# Designing a minibinder for HybG

The target is the bacterial hydrogenase-2 operon protein HybG.

Target sequence: MRSMCLAVPIKVVEVLEGQMAIGEQMGVQVEFSTALLGAVQLGDYVLVHTGIAIETLDEADAQETLSIWNELNSTLGS

Starting binder: SAMSVFREVVSLFRELAAGFPEVRREGEVVFREVEEEARRDPRRAERELSEILLQLEVARRRLASASPTPTRLILSMLTGPLAELAQ

This is the structural model for those sequences.
Amino acid sequence: MRSMCLAVPIKVVEVLEGQMAIGEQMGVQVEFSTALLGAVQLGDYVLVHTGIAIETLDEADAQETLSIWNELNSTLGS
Amino acid sequence: SAMSVFREVVSLFRELAAGFPEVRREGEVVFREVEEEARRDPRRAERELSEILLQLEVARRRLASASPTPTRLILSMLTGPLAELAQ
Repeated sequence: MRSMCLAVPIKVVEVLEGQMAIGEQMGVQVEFSTALLGAVQLGDYVLVHTGIAIETLDEADAQETLSIWNELNSTLGS
Repeated sequence: SAMSVFREVVSLFRELAAGFPEVRREGEVVFREVEEEARRDPRRAERELSEILLQLEVARRRLASASPTPTRLILSMLTGPLAELAQ
């Protein structure tokens, strides 16, 4: 089992019953547990590891991270 | 050579991760595995490490003015391509 966290920030798009939520990561919807963090809200950004949200990010940090990551993924072109 | 590119990757990653002990530790684990792969398949390793080095060079420029949290996350995410190389 890999212990590294390769978390791209996930934006919460739906809050579900039972301490669950749906988020969007790079255009793909993923479901995860919010039990560790407690309540999350629509539009929050979180890091998810093994199906569990482990950290909240403010929007500015999340968007800056995604912007930099997108640039790194296009390094051969830039 | 593969080993010279590997050393540049390690040096730059360590420079960027200096303020982030957990990320530094993640990197050190991966570096050990990558070094072994670079000795086993140096041509593949040189090619792939050169691409990662380019990503790290972009990261150095972009992270110079970035907040600590984006810096930590980007560096942690970059251990992924390194881990993939070692497999």

Every structure and outcome here is a computed prediction, with no laboratory measurement behind it.

## The binder's helices 3 and 4

Problem: Step 1 makes Arg72Trp in the starting binder, the first working design. In helix 4, Arg72 forms a salt bridge with the target's Glu55. What does an aromatic ring do here?

Solution: The variant is a much poorer predicted binder, and the model cannot place it reliably. Tryptophan has no charge to pair with glutamate, which probably explains the loss.

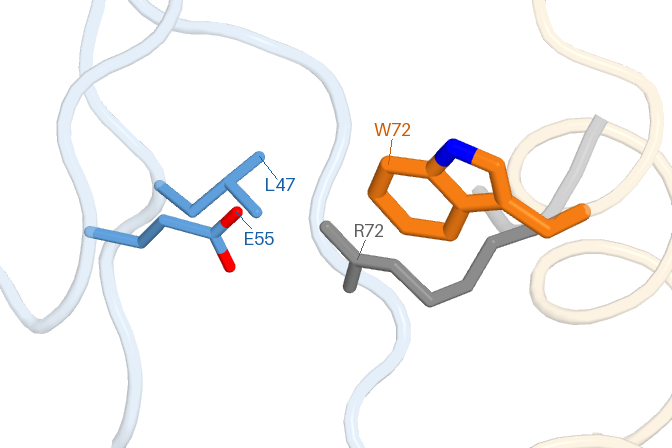
Arg72Trp, overlaid on the earlier pose near Leu47 and Glu55, with the old side chain gray, the new one orange and target residues blue. Dashes in these pictures mark polar contacts in a single prediction; the discussion ignores those that don't recur across predictions.

Problem: Step 2 tries Ile74Gln in helix 4, where isoleucine nestles against the target's Thr65, Ile68 and Trp69. How does an amide fare?

Solution: Binding becomes far less likely, by the model, and no dependable pose emerges. This largely hydrophobic patch probably cannot compensate a polar group for the water it sheds.

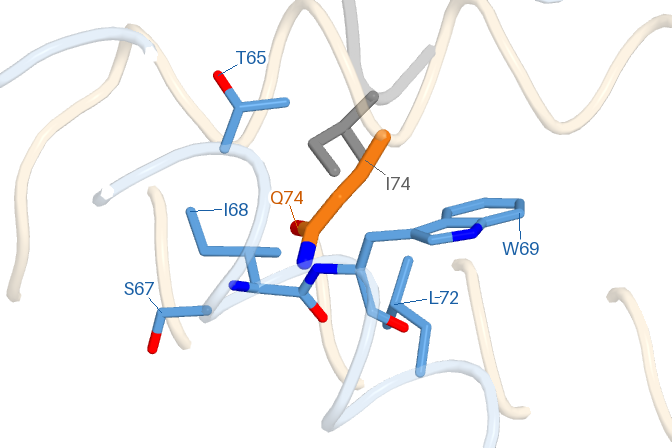
Ile74Gln, overlaid on the earlier pose near the target's Thr65, Ile68 and Trp69.

Problem: Ala83, in helix 4, has no consistent contact with the target. What follows from Ala83Leu in step 3?

Solution: Predicted binding falls sharply, and the binder's placement becomes uncertain. No lost contact accounts for this; the larger side chain may simply lack room.

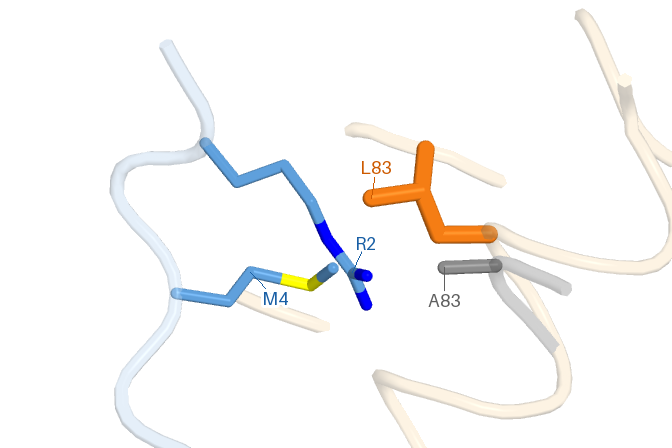
Ala83Leu, overlaid on the earlier pose near the target's Arg2 and Met4.

Problem: Step 4 combines Gln55Leu and Arg62Lys in helix 3 with Leu73Arg in helix 4. Gln55 grazes the target's Leu72, Asn73 and Thr75. Arg62 lies against the target's Ile68 and forms a salt bridge with its Glu71, while Leu73 rests on its Leu47, Leu57 and Thr65. What is the net effect?

Solution: This is a much poorer predicted binder, without a trustworthy pose. A charge among the target's leucines is a plausible cause, but no mutation is tested alone.

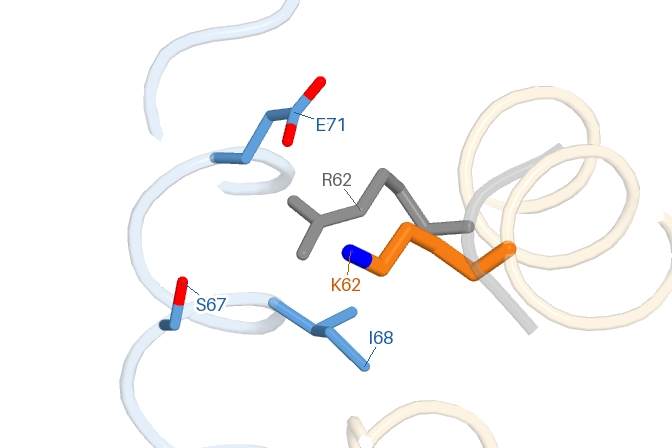
Arg62Lys, overlaid on the earlier pose near the target's Ser67, Ile68 and Glu71.

## Along helix 4

Problem: Step 5 makes Thr79Ile, where threonine only brushes the target's Met4. Does trading a hydroxyl for more hydrocarbon matter?

Solution: The variant is a better predicted binder and becomes the working design. The contacts do not explain why: Ile79 has no consistent partner, and the binder's Leu63 loses its packing against the target's Ile68.

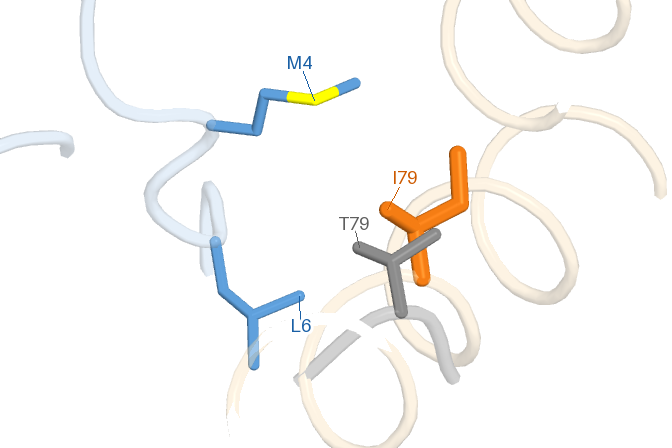
Thr79Ile beside the target's Met4 and Leu6.

Problem: Near the start of helix 4, Pro70 sits against the target's Asp61, Glu64 and Thr65. How does Pro70Ser fare in step 6?

Solution: By the model, binding is more likely, so the mutation is carried forward. Ser70 hydrogen-bonds to the target's Glu64, Thr65 and Asp61 backbone, and the binder's Ser67 gains hydrogen bonds to Asp61 and Glu64. Serine probably suits these polar partners because, unlike proline, it can donate hydrogen bonds.

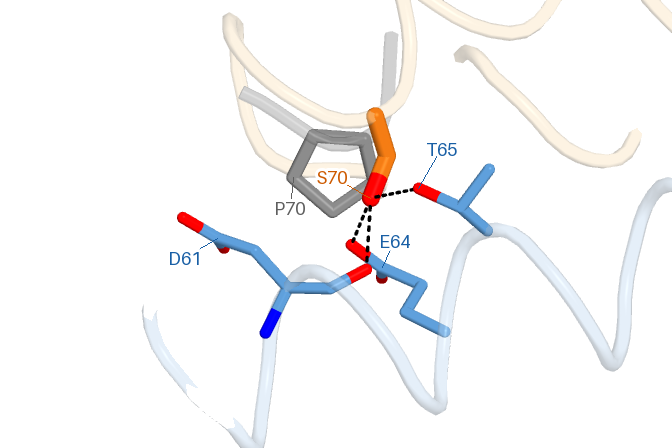
Pro70Ser beside the target's Asp61, Glu64 and Thr65.

Problem: Step 7 tries Ile74Pro at the contact with the target's Thr65, Ile68 and Trp69. Can this nonpolar ring stand in for isoleucine?

Solution: The result is a far poorer predicted binder that the model cannot dock with confidence. Proline likely distorts the helix and covers less of the hydrophobic patch.

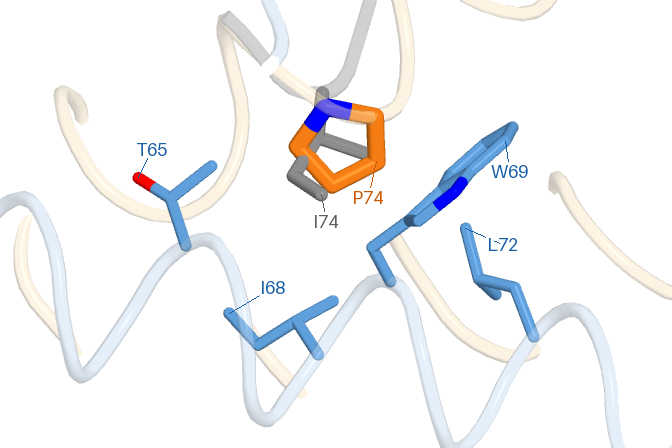
Ile74Pro, overlaid on the earlier pose near the target's Thr65, Ile68 and Trp69.

Problem: The binder's Ser76 just reaches the target's Ala7. What does Ser76Leu do in step 8?

Solution: Predicted binding is about the same, and the working design keeps serine. Leu76 settles against Ala7, and the binder's Glu26 gains a hydrogen bond to the target's Ser3. Added contacts evidently need not improve a design.

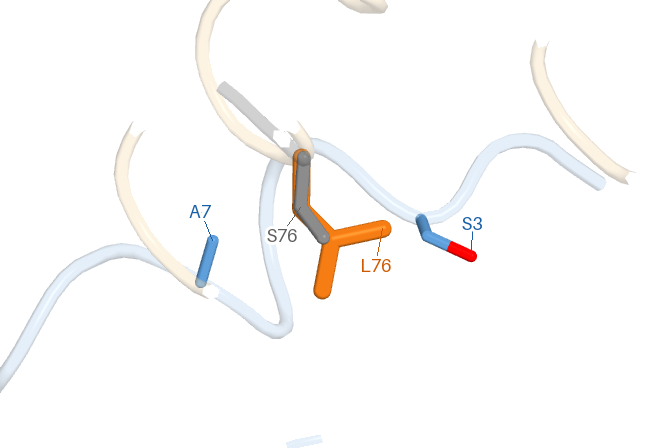
Ser76Leu beside the target's Ser3 and Ala7.

## Nonpolar positions on both helices

Problem: Step 9 makes Leu54Met in helix 3, where leucine has no lasting target contact. Does a more flexible chain change anything?

Solution: The variant is about as likely to bind, by the model, and is not adopted. Methionine finds no regular partner either, which probably explains the indifference.

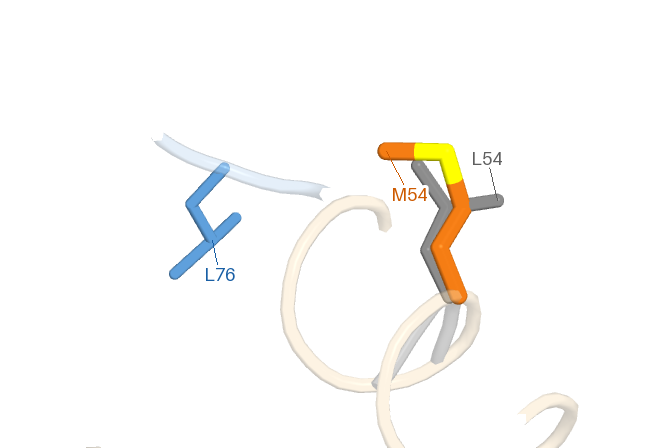
Leu54Met near the target's Leu76.

Problem: In helix 4, Met77 lies against the target's Ala7, Val8 and Trp69. What happens with Met77Pro in step 10?

Solution: The model finds binding much less likely and offers no reliable pose. Proline probably both disrupts the helical backbone and falls short of these hydrophobic partners.

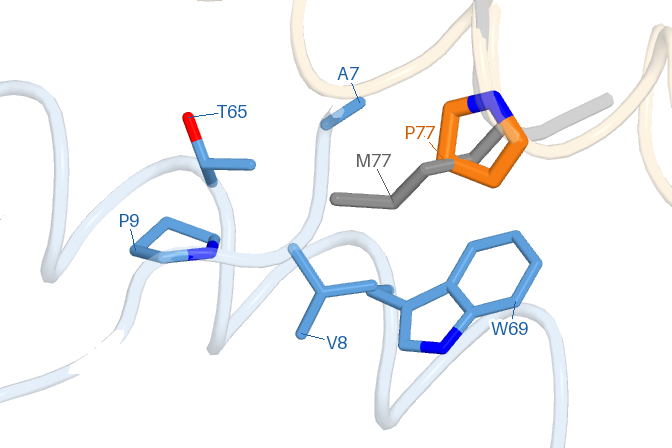
Met77Pro, overlaid on the earlier pose near the target's Ala7, Val8 and Trp69.

Problem: Step 11 joins Val58Arg, Ile74Leu and Met77Phe. In helix 3, Val58 meets the target's Glu71 and Leu72. Ile74 contacts the target's Thr65, Ile68 and Trp69, and Met77 its Ala7, Val8 and Trp69. How does the combination fare?

Solution: It is a much poorer predicted binder. Arg58 now meets the target's Leu72 and Thr75, Leu74 its Ile68 and Leu72, and Phe77 only its Trp69. Other losses include the salt bridge from the binder's Arg61 to the target's Glu71. The fit seems to shift, but no single mutation can be blamed.

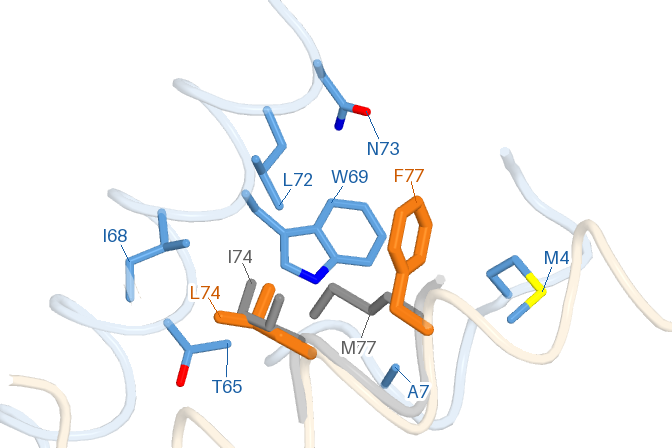
Met77Phe and Ile74Leu near the target's Ile68, Trp69 and Leu72.

Problem: Step 12 tries Leu78Lys in helix 4, where leucine leans on the target's Leu72. Can lysine's long chain do the same job?

Solution: Binding is far less likely, by the model. Lys78 hardly reaches Leu72, and the binder's Arg61 again loses its salt bridge. A charged tip probably suits this hydrophobic spot badly.

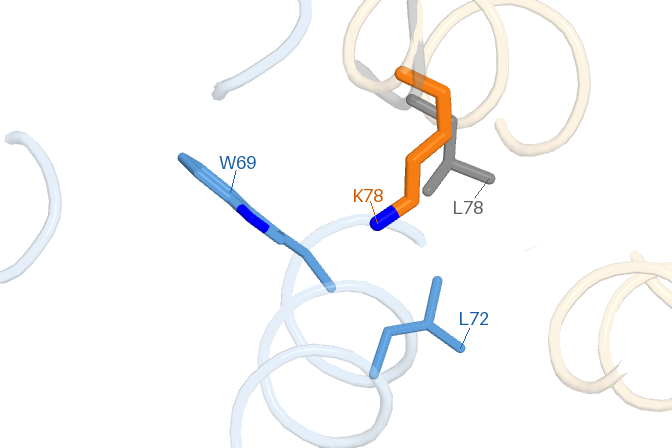
Leu78Lys beside the target's Trp69 and Leu72.

## Around the connecting loop

Problem: Ala66, in the loop between helices 3 and 4, skims the target's Glu64 and Ile68. What comes of Ala66Asn in step 13?

Solution: The variant is a far poorer predicted binder. Yet Asn66 contacts both residues more closely and hydrogen-bonds to Glu64. These contacts leave the decline unexplained, though strain in the loop is possible.

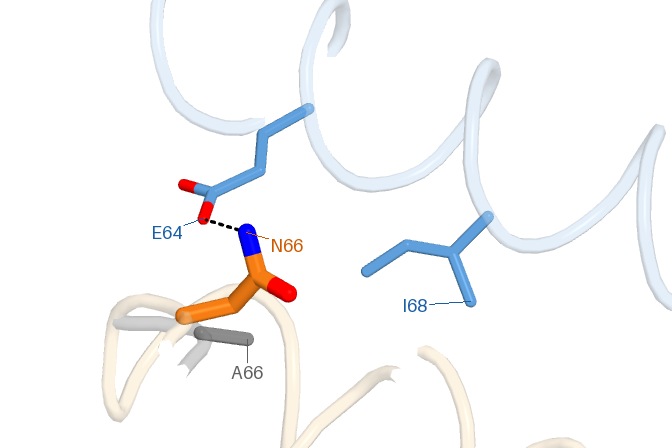
Ala66Asn near the target's Glu64 and Ile68, with the old binder overlaid on the new pose.

Problem: Step 14 combines Val58Ala, Leu63Val and Ser67Glu. Val58 contacts the target's Glu71 and Leu72, Leu63 grazes its Ile68, and the loop's Ser67 hydrogen-bonds to its Asp61 and Glu64. What do these changes do together?

Solution: They make binding much less likely, by the model. Ala58 and Glu67 keep only glancing contacts, and Val63 has no consistent one. Repulsion between Glu67 and the target's acidic residues is plausible, but cannot be separated from the lost packing.

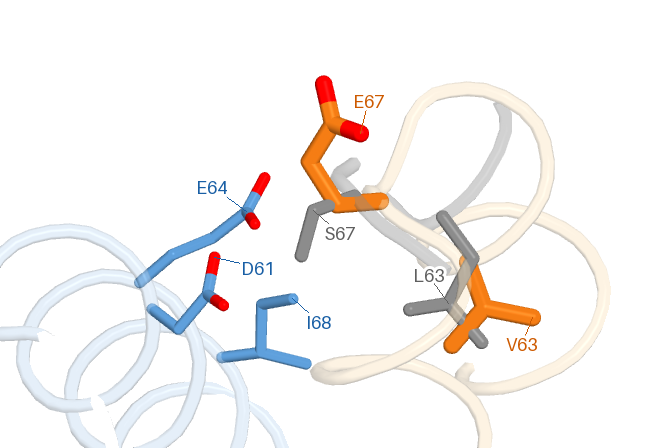
Ser67Glu and Leu63Val near the target's Asp61, Glu64 and Ile68.

## Across the binding face

Problem: Step 15 makes Leu54Ala, Met77Tyr and Pro81Gln. Met77 rests on the target's Ala7, Val8 and Trp69, while Leu54 and helix 4's Pro81 lack regular partners. What is the result?

Solution: This better predicted binder becomes the working design. Tyr77 lies against the target's Trp69 and Leu72 and hydrogen-bonds to its Asn73. Ala54 brushes the target's Thr75, and Gln81 has no lasting contact. Tyrosine's new contacts or a more regular helix without proline could help, but the credit belongs to the set.

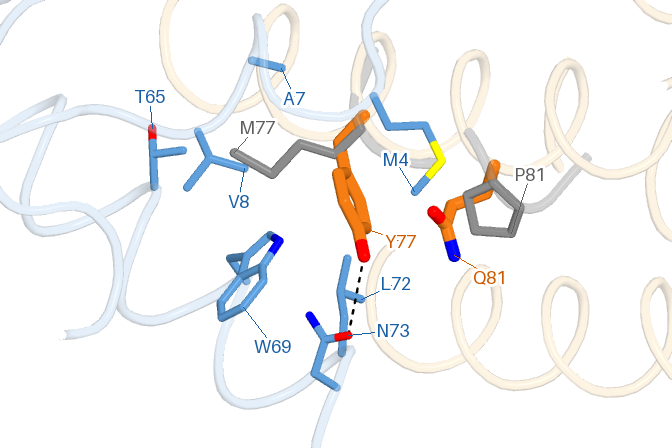
Met77Tyr and Pro81Gln near the target's Trp69, Leu72 and Asn73.

Problem: Step 16 tries Ser70Gln, where serine hydrogen-bonds to the target's Asp61, Glu64 and Thr65. How does a longer polar side chain compare?

Solution: It gives a poorer predicted binder. Gln70 hydrogen-bonds only to Asp61, while the binder's Ser67 loses its bonds to Glu64 and its Thr69 the bond to Asp61. Glutamine is probably too long for this close network.

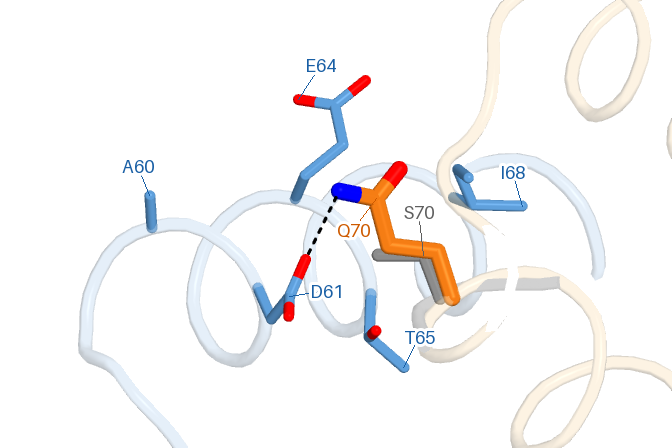
Ser70Gln beside the target's Asp61, Glu64 and Thr65.

Problem: The binder's Val58 still meets the target's Glu71 and Leu72. What does Val58His do in step 17?

Solution: The predicted chance of binding hardly moves, so valine stays. His58 keeps both contacts and hydrogen-bonds to Glu71, but the binder's Arg61 loses its salt bridge to that residue, and some packing goes elsewhere. Gains and losses may cancel.

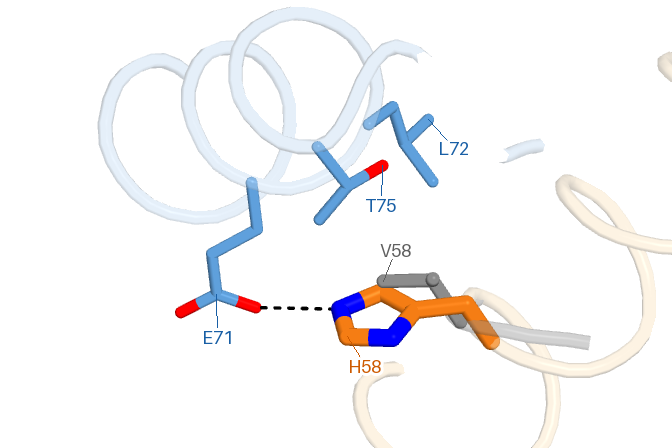
Val58His beside the target's Glu71, Leu72 and Thr75.

Problem: Step 18 makes Tyr77Ile, where tyrosine contacts the target's Trp69 and Leu72 and hydrogen-bonds to its Asn73. How does a purely aliphatic side chain fare?

Solution: The two are comparable predicted binders, and tyrosine is retained. Ile77 meets the target's Ala7, Val8 and Trp69, as methionine did. The hydrogen bond therefore seems dispensable, and may not explain the gain in step 15.

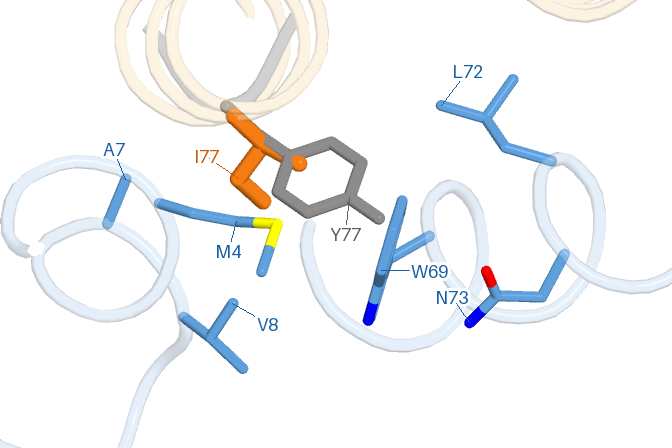
Tyr77Ile near the target's Ala7, Val8, Trp69 and Asn73.

Problem: The binder's Ile79 now lightly touches the target's Arg2. Does shortening it with Ile79Val matter in step 19?

Solution: By the model, the variant is neither more nor less likely to bind, and isoleucine remains. Val79 has no consistent contact, suggesting that nonpolar character matters more here than reach.

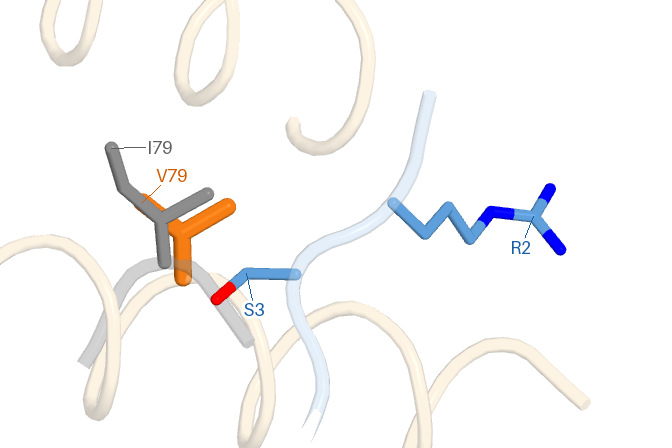
Ile79Val near the target's Arg2 and Ser3.

## The whole interface

The best design comes from step 15 and carries Leu54Ala, Pro70Ser, Met77Tyr, Thr79Ile and Pro81Gln. It is a far better predicted binder than the start, with a confidently modelled interface.

Final binder: SAMSVFREVVSLFRELAAGFPEVRREGEVVFREVEEEARRDPRRAERELSEILAQLEVARRRLASASPTSTRLILSYLIGQLAELAQ

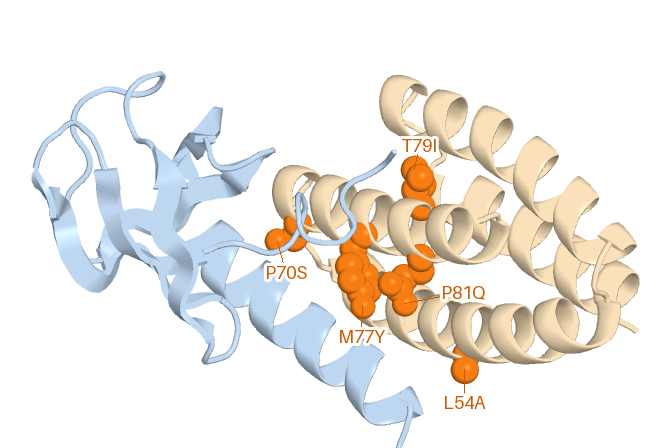
The final complex, with the target pale blue, the binder pale orange and side chains that differ from the start as orange spheres.

The predictions favor a hydrophobic core on helix 4. The binder's Leu73 covers the target's Leu47 and Leu57, Ile74 its Ile68 and Trp69, and Leu78 its Leu72. Position 77 takes tyrosine or isoleucine against the target's Trp69. Nearby, position 79 does well with isoleucine or valine, and helix 3's position 58 accepts valine or histidine.

Around that core, the predictions favor partners for the target's acidic residues. The binder's Arg72 pairs with Glu55, and its Arg61 and Arg62 with Glu71. Its short hydroxyl side chains, Ser67, Thr69 and Ser70, form a hydrogen-bond network with the target's Asp61 and Glu64.

The predictions argue against proline at binder positions 74 and 77, glutamine at 74, lysine at 78 and tryptophan at 72. They also disfavor enlarging Ala66, Ser70 or Ala83 in the ways tried, even when the larger side chain offers a hydrogen bond.